The starting design is a 65-residue minibinder whose two helices lie against a CMP/dCMP-type deaminase domain-containing protein from Actinomycetota.

Target sequence: MHAAGQDGWDALDEIWREAFRQAWEATVTGNIGVGAVVSDDTGRIVAASRNRVTDREAPIGELAGTTLAHAEMNALARLPFRAPRTLVLTTTLQPCLQCAAAIRMGPIARVRVAGADPLWDGAGAFSHLNSWLGRRSDAPVEGPRRDEVGVFATLLARVGPGARDHVEEGLRARGEGPLLDLAARVRADGTVDKLRHGSVTAAFTALRPDLLDVVDQLRRSGT

Starting binder: GFDFDDIGRDDPFFRRNFRQLERPFRALARKNDPDIDEQEFQQLVMILAYVLAKAENSGDAMYMH

Here is the predicted structure of the unmutated complex.
């Protein structure tokens, strides 16, 4: 029996569940574990996709096999011509500069984010660099989360390929040390391989004690 | 605060990033804002290509994904 109000995972709506399903698929297929969903103002899914940077092929309209093949890019690329500017983008990781620009170009009225990516703190200043983007209103952003769901979202992205030494140095300088230590253990123990045949909910449940420990460590450091 | 004078237009990361960004971003622009003019579009792609190239040349962690 779970304690009341303890687990933000159980409270996730269907849109979040699909975003995390996409992120998990990216992780288990050797991509960077990020998922993104676009929904309309009634809560219906319009497009859902994932990071495909290492995939050989993609569905029509999406990117694969390139550093641009981000979840947000792929979800936005699937939207119909002149979609109404009422859509909600739900993404498991804070968007990078590239995807922040793509979101502003698209018909996105609101963004929801689970995991923090502190390397992109300055992405919001992009509107100062280009007059066209500067004329568009910012889409309000809900998140990132500060709980175990947020930590899990960032972990999914950190266990994949591309964890280079200078990258880790920058993330540690920005307070991600505890999360990076967990990611290193997950990689060393083969945890993804052990969990790859189960659901993303099963993966979250298996990692929950470690995720809570990271949350506690981040809170003690003031992060 | 960007200063684009410290990398050249012949930089291999800049050229690659510009090529890779132009088509997908043009597709998004055409779908969503037929009023964007070519100069504004080219400036957007150029700024993105430069920022990504600057990070790649410096090895800065901000460009991990």

The binder's first helix sets Leu21, Phe25 and Leu28 on a largely hydrophobic surface that includes target Leu68, Met73, Ala102 and Met105. Its second helix runs past target Leu97 and the stretch from Leu129 to Arg135. All structures and outcomes here are computed, not measured. Each step makes substitutions in the incumbent, the best design so far.

## Step 1: Positions 33 and 48

Asp33Trp/Leu48Trp is predicted to hinder binding severely, and yields no reliable pose. Binder Asp33 forms a salt bridge with target Arg136, while Leu48 rests against target Leu97, Ala101 and Phe126. Lost charge pairing or excess bulk could be responsible.

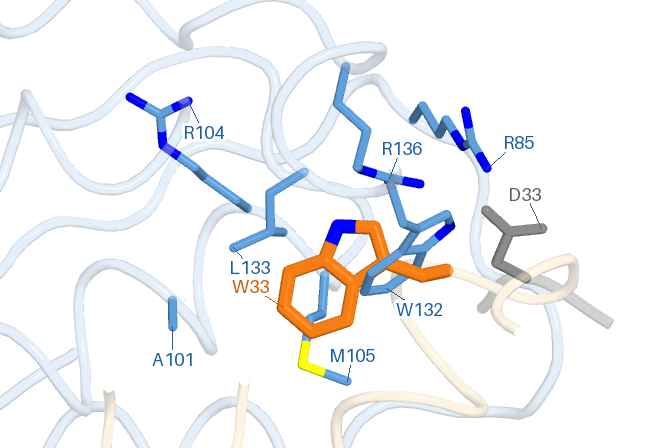
Asp33Trp overlaid on the incumbent's pose near target Trp132 and Arg136, with the old side chain gray, the new orange and target residues blue. Each close-up shows one of several predicted models, with close polar atoms joined by dashes; the description keeps to bonds found in a majority of the models.

## Step 2: Position 48

With Leu48Ile, the predicted interface is far worse than the incumbent's, and the binder cannot be placed with confidence. Isoleucine keeps leucine's size and hydrophobicity but branches nearer the backbone, so the site by target Leu97 seems sensitive to shape.

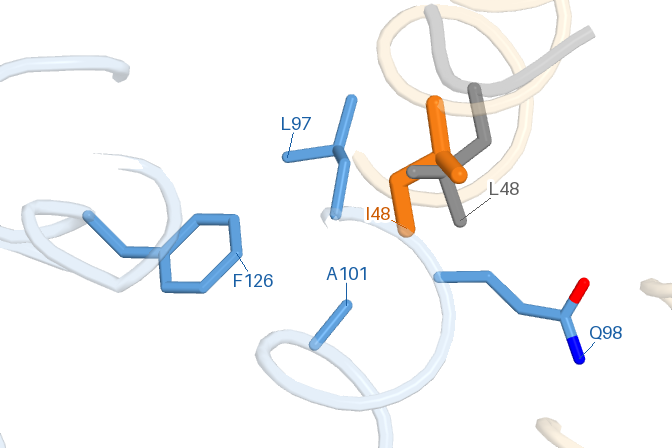
Leu48Ile beside target Leu97, Ala101 and Phe126.

## Step 3: Positions 29 and 61

The Ala29Val/Ala61Gln variant is expected to bind much less tightly, with no dependable pose. Binder Ala29 grazes target Met105, and Ala61 lies against target Leu119. Either larger side chain might crowd its site.

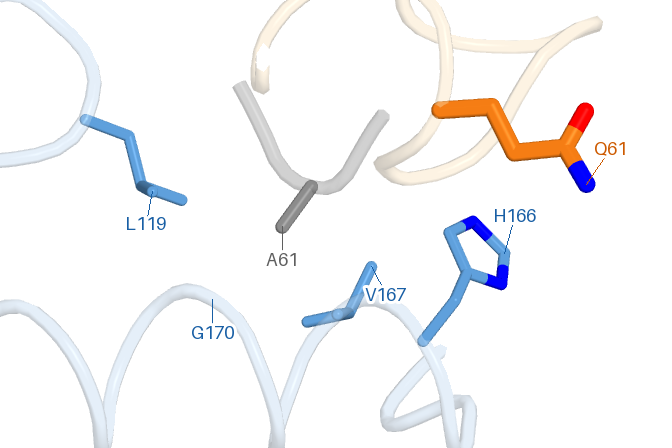
Ala61Gln overlaid on the incumbent's pose near target Leu119 and His166.

## Step 4: Positions 20, 24 and 33

In the model, Gln20Leu/Pro24Val/Asp33Gly enhances binding, and it becomes the incumbent. Binder Leu20 keeps target Leu68 and adds Thr66, Val24 retains target Leu63, and Gly33 gives up the bonds to target Trp132 and Arg136. The pose shifts, bringing binder Leu28 and Ala29 onto target Met105. Better hydrophobic packing and removal of a helix proline may outweigh the lost polar contacts, though no substitution is isolated.

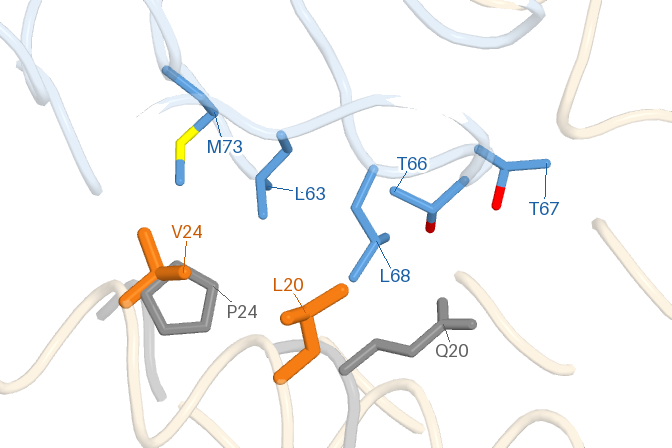
Gln20Leu and Pro24Val beside target Leu63, Thr66 and Leu68.

## Step 5: Position 43

Gln43Glu is predicted to help binding and is carried forward. Binder Gln43, on the second helix, has no steady contact since the shift, and glutamate only brushes target Asn130 and Ser131. The contacts do not explain the gain.

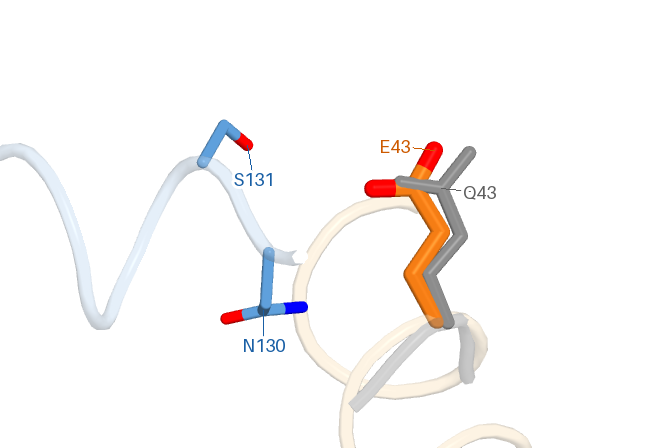
Gln43Glu beside target Asn130 and Ser131.

## Step 6: Positions 20, 32 and 60

The modelled interface of Leu20Pro/Asn32Gln/Asp60Glu falls far below the incumbent's. Binder Pro20 loses target Leu63 and Thr66, barely reaches Leu68 and may distort the first helix. In the binder's tail, Glu60 drops the hydrogen bond to target His166. Binder Gln32 adds target Pro107, evidently without compensating.

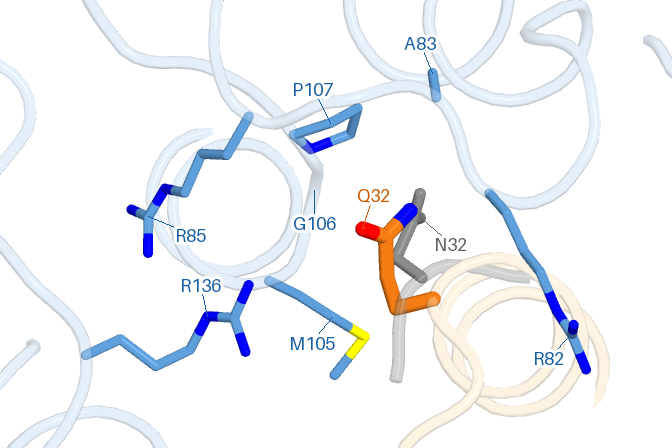
Asn32Gln beside target Gly106 and Pro107.

## Step 7: Positions 35, 36 and 47

Asp35Gly/Ile36Ala/Ile47Phe is expected to bind much less tightly. In the loop between the binder's helices, Gly35 loses a salt bridge to target Arg135, and Ala36 keeps target Trp132 but loses Met105. Binder Phe47 trades target Asn130 for Leu97. The loop's weakened grip is one plausible cause.

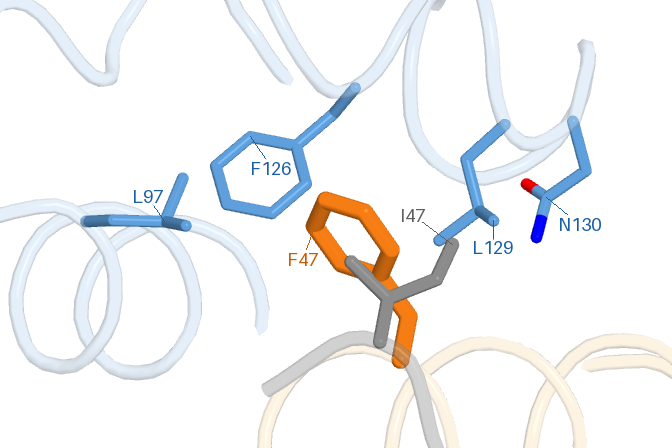
Ile47Phe among target Leu97, Phe126, Leu129 and Asn130.

## Step 8: Positions 21 and 52

Leu21Met/Leu52Glu appears to leave predicted binding about unchanged, so the incumbent stays. Binder Met21 preserves contact with target Leu68 and Gln98, as suits a similar hydrophobic side chain. Binder Glu52, on the second helix, keeps target Gln98 but loses Leu68, and the pose shifts.

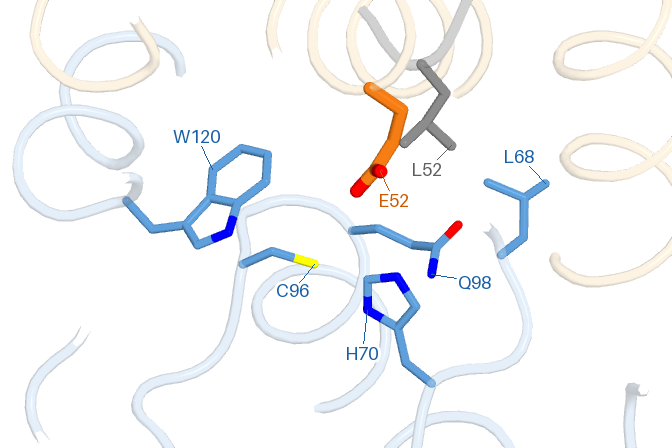
Leu52Glu near target Leu68 and Gln98.

## Step 9: Positions 30, 39 and 60

Arg30Glu/Gln39Glu/Asp60Thr is predicted to be roughly neutral and is not kept. Binder Glu30 gains a backbone hydrogen bond to target Arg82, while position 39 still has no steady partner. Binder Thr60 loses the bond to target His166, suggesting that this bond is dispensable or its loss can be offset.

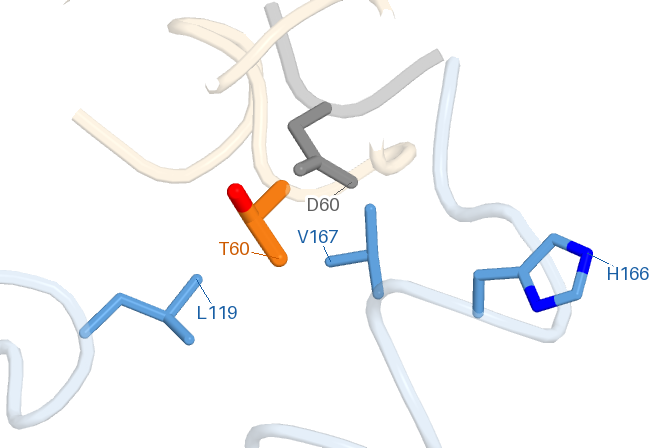
Asp60Thr near target Leu119, His166 and Val167.

## Step 10: Position 64

With Met64Ile, the modelled interface about equals the incumbent's, which stays. Binder Met64, in the tail, only skims target His70 and Cys96. Isoleucine packs against target Cys96 and Trp120 and makes a backbone hydrogen bond to His70, but binder Phe2 loses target Leu129. Added local contacts bring no clear net gain.

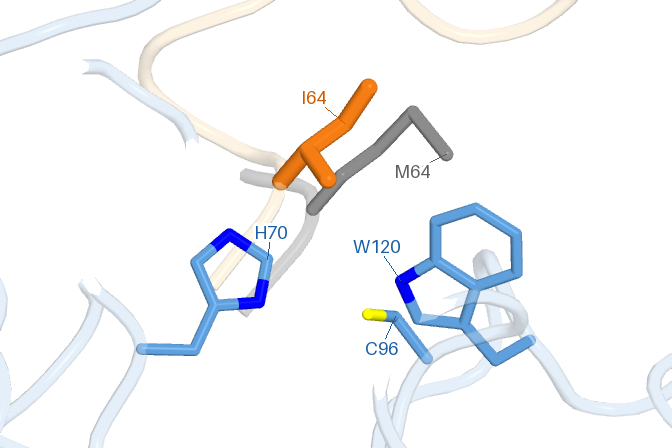
Met64Ile beside target His70, Cys96 and Trp120.

## Step 11: Positions 52 and 64

The Leu52Gln/Met64Ile variant may well bind more tightly, by prediction, and becomes the incumbent. Binder Gln52 gives up target Gln98, keeps Leu68 and hydrogen-bonds to both the side chain and backbone of Thr67. Binder Ile64 lies against target Trp120. Since Met64Ile alone is neutral, Gln52 probably drives the gain, perhaps with help from Ile64. Its amide can donate hydrogen bonds, which leucine and charged glutamate cannot.

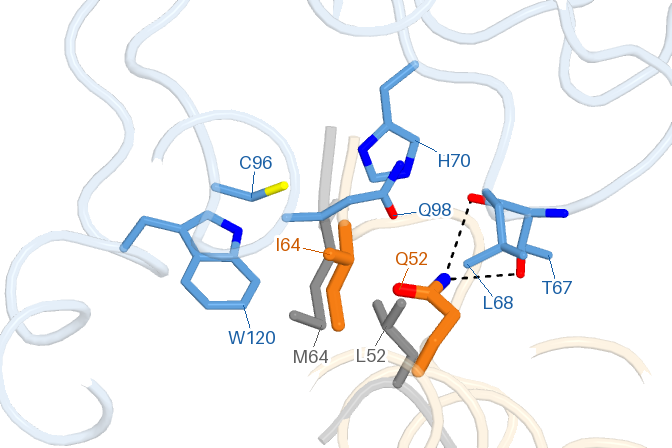
Leu52Gln and Met64Ile near target Thr67, Leu68 and Trp120.

## Step 12: Positions 17, 32 and 65

Asn17Val/Asn32Tyr/His65Val impairs modelled binding. Binder His65 touches target Ile32, Val34 and Leu93 and makes a backbone hydrogen bond to His70, whereas valine holds nothing steadily. Binder Val17 loosens from target Leu68, and Gln52 loses its bond to the backbone of target Thr67. These losses seem to outweigh binder Tyr32's new contacts with target Pro80, Met105, Pro107 and Arg136.

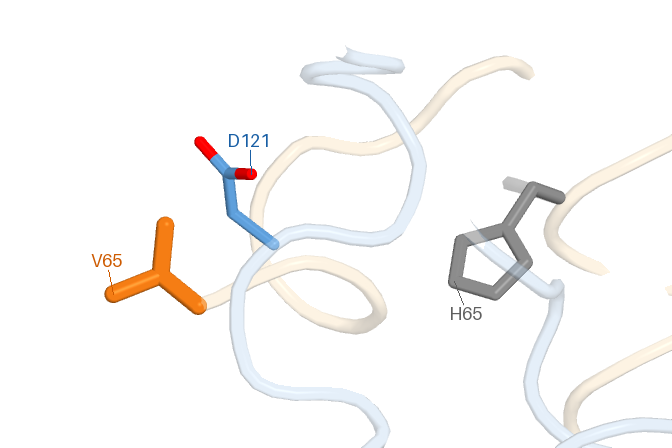
His65Val near target Asp121, with the old binder overlaid on the new pose.

## Step 13: Position 48

Leu48Lys is predicted to hinder binding severely, leaving no reliable pose. Binder Leu48 now sits against target Leu97 and Gln98, where lysine would probably bury a charge. Together with the isoleucine result, this suggests that both hydrophobicity and shape matter here.

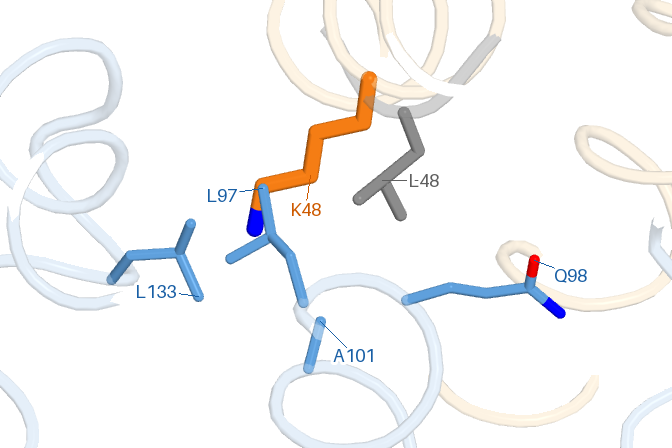
Leu48Lys overlaid on the incumbent's pose near target Leu97, Gln98 and Ala101.

## Step 14: Positions 31 and 36

The computed interface of Lys31Phe/Ile36Lys is far worse than the incumbent's, and its placement is uncertain. Binder Lys31 hydrogen-bonds to the backbone of target Ala77 and Leu79, which a phenyl ring cannot do. Binder Ile36 rests on target Trp132, where a charge may fit poorly. Either could account for the drop.

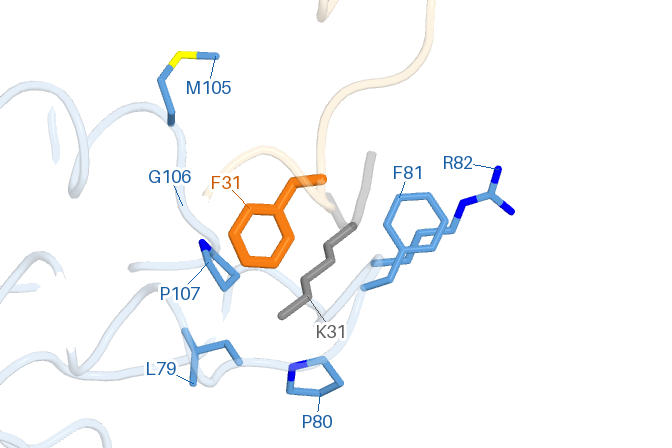
Lys31Phe near target Leu79, Phe81 and Arg82.

## Step 15: Position 28

Leu28His alone is expected to bind much less tightly, and no dependable pose emerges. Binder Leu28 fits among target Leu76, Ala102 and Met105. A flat, polar imidazole probably suits this nonpolar patch poorly.

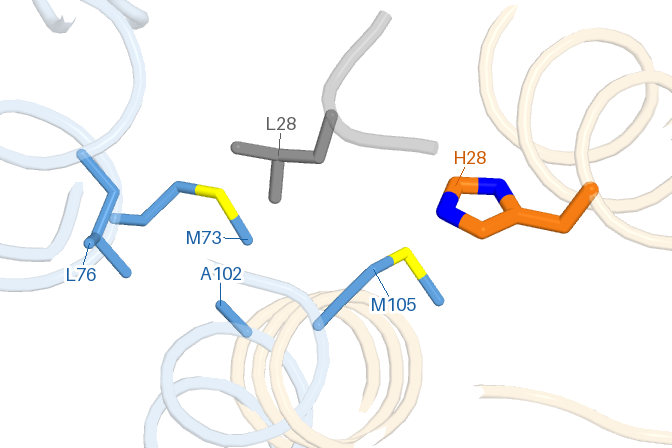
Leu28His overlaid on the incumbent's pose among target Leu76, Ala102 and Met105.

## Step 16: Position 63

In the model, Tyr63Asp sharply impairs binding, and the binder finds no convincing position. Its Tyr63 rests on target Ala163 and Val167. A short, charged aspartate presumably cannot replace that packing, suggesting that this tail residue is an anchor.

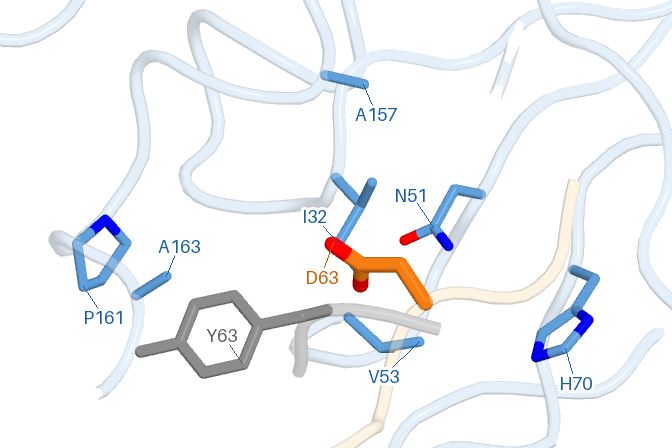
Tyr63Asp overlaid on the incumbent's pose near target Ile32, Pro161 and Ala163.

## Step 17: Positions 36, 47 and 51

Ile36His/Ile47Pro/Val51Ser is predicted to hinder binding greatly. Binder His36 still meets target Trp132, but Pro47 loses target Leu129 and Asn130, and Ser51 loses target Phe126. Binder Glu40 also loses its hydrogen bonds to target Asn130 and Ser131. Proline may disrupt the second helix just as serine removes hydrophobic contact.

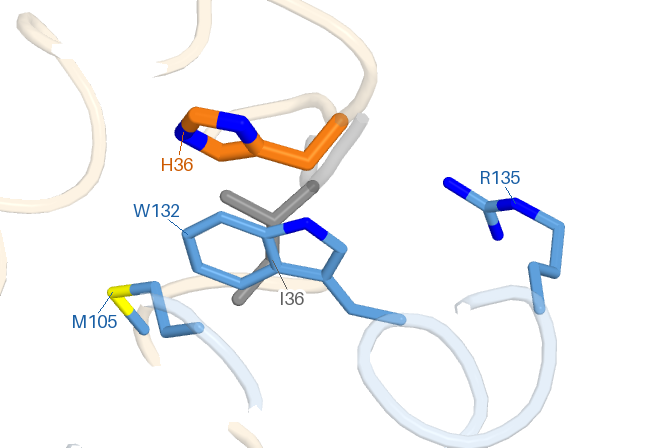
Ile36His near target Met105, Trp132 and Arg135.

## Step 18: Positions 44 and 63

With Leu44Gln/Tyr63Lys, the predicted interface is far poorer, with no trustworthy pose. Binder Leu44 lies against target Asn130, Trp132 and Leu133, and Tyr63 against target Ala163 and Val167. Both substitutions put polar groups on largely nonpolar surfaces, but their shares cannot be separated.

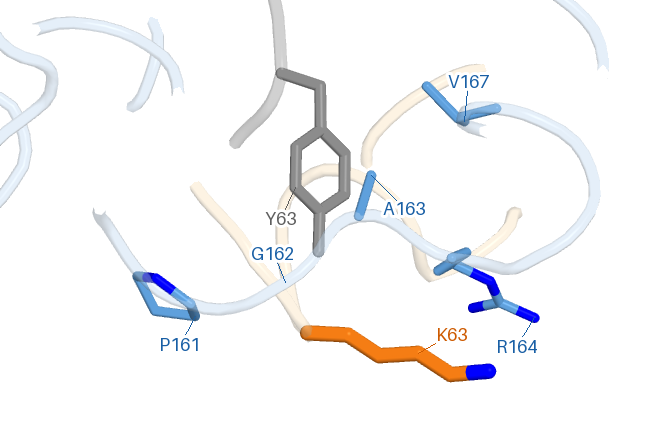
Tyr63Lys overlaid on the incumbent's pose near target Ala163, Arg164 and Val167.

## The resulting design

The best design is the incumbent from step 11, carrying Gln20Leu/Pro24Val/Asp33Gly/Gln43Glu/Leu52Gln/Met64Ile. It is predicted to bind far better than the start, with a confidently modelled interface.

Final binder: GFDFDDIGRDDPFFRRNFRLLERVFRALARKNGPDIDEQEFQELVMILAYVQAKAENSGDAMYIH

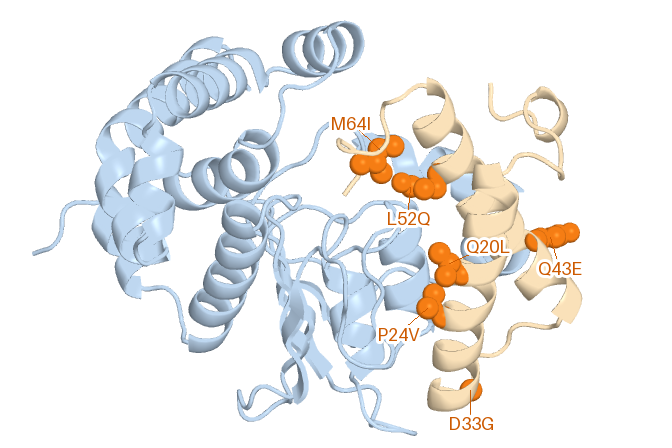
The final complex, with the target pale blue, the binder pale orange and side chains that differ from the start as orange spheres.

## What the target wants

The predictions favor a hydrophobic face on both binder helices. On the first, positions 20, 21, 24, 25 and 28 cover the surface from target Leu63 and Leu68 to Met105. On the second, positions 44, 47, 48 and 51 cover target Leu97 and the stretch from Phe126 to Leu133. Single substitutions most clearly support keeping binder Leu28, Leu48 and, in the tail, Tyr63.

Around this core, the predictions favor binder Gln52 for hydrogen bonds to target Thr67, and Glu43 for reasons that remain unclear. With less direct evidence, they support keeping binder Lys31 by the backbone of target Ala77 and Leu79, Asp35 and Glu40 by target Arg136 and Arg135, Ile36 on target Trp132, and His65 by target His70.

They disfavor polar or charged side chains at the hydrophobic anchors, even isoleucine at position 48, and probably proline within either helix.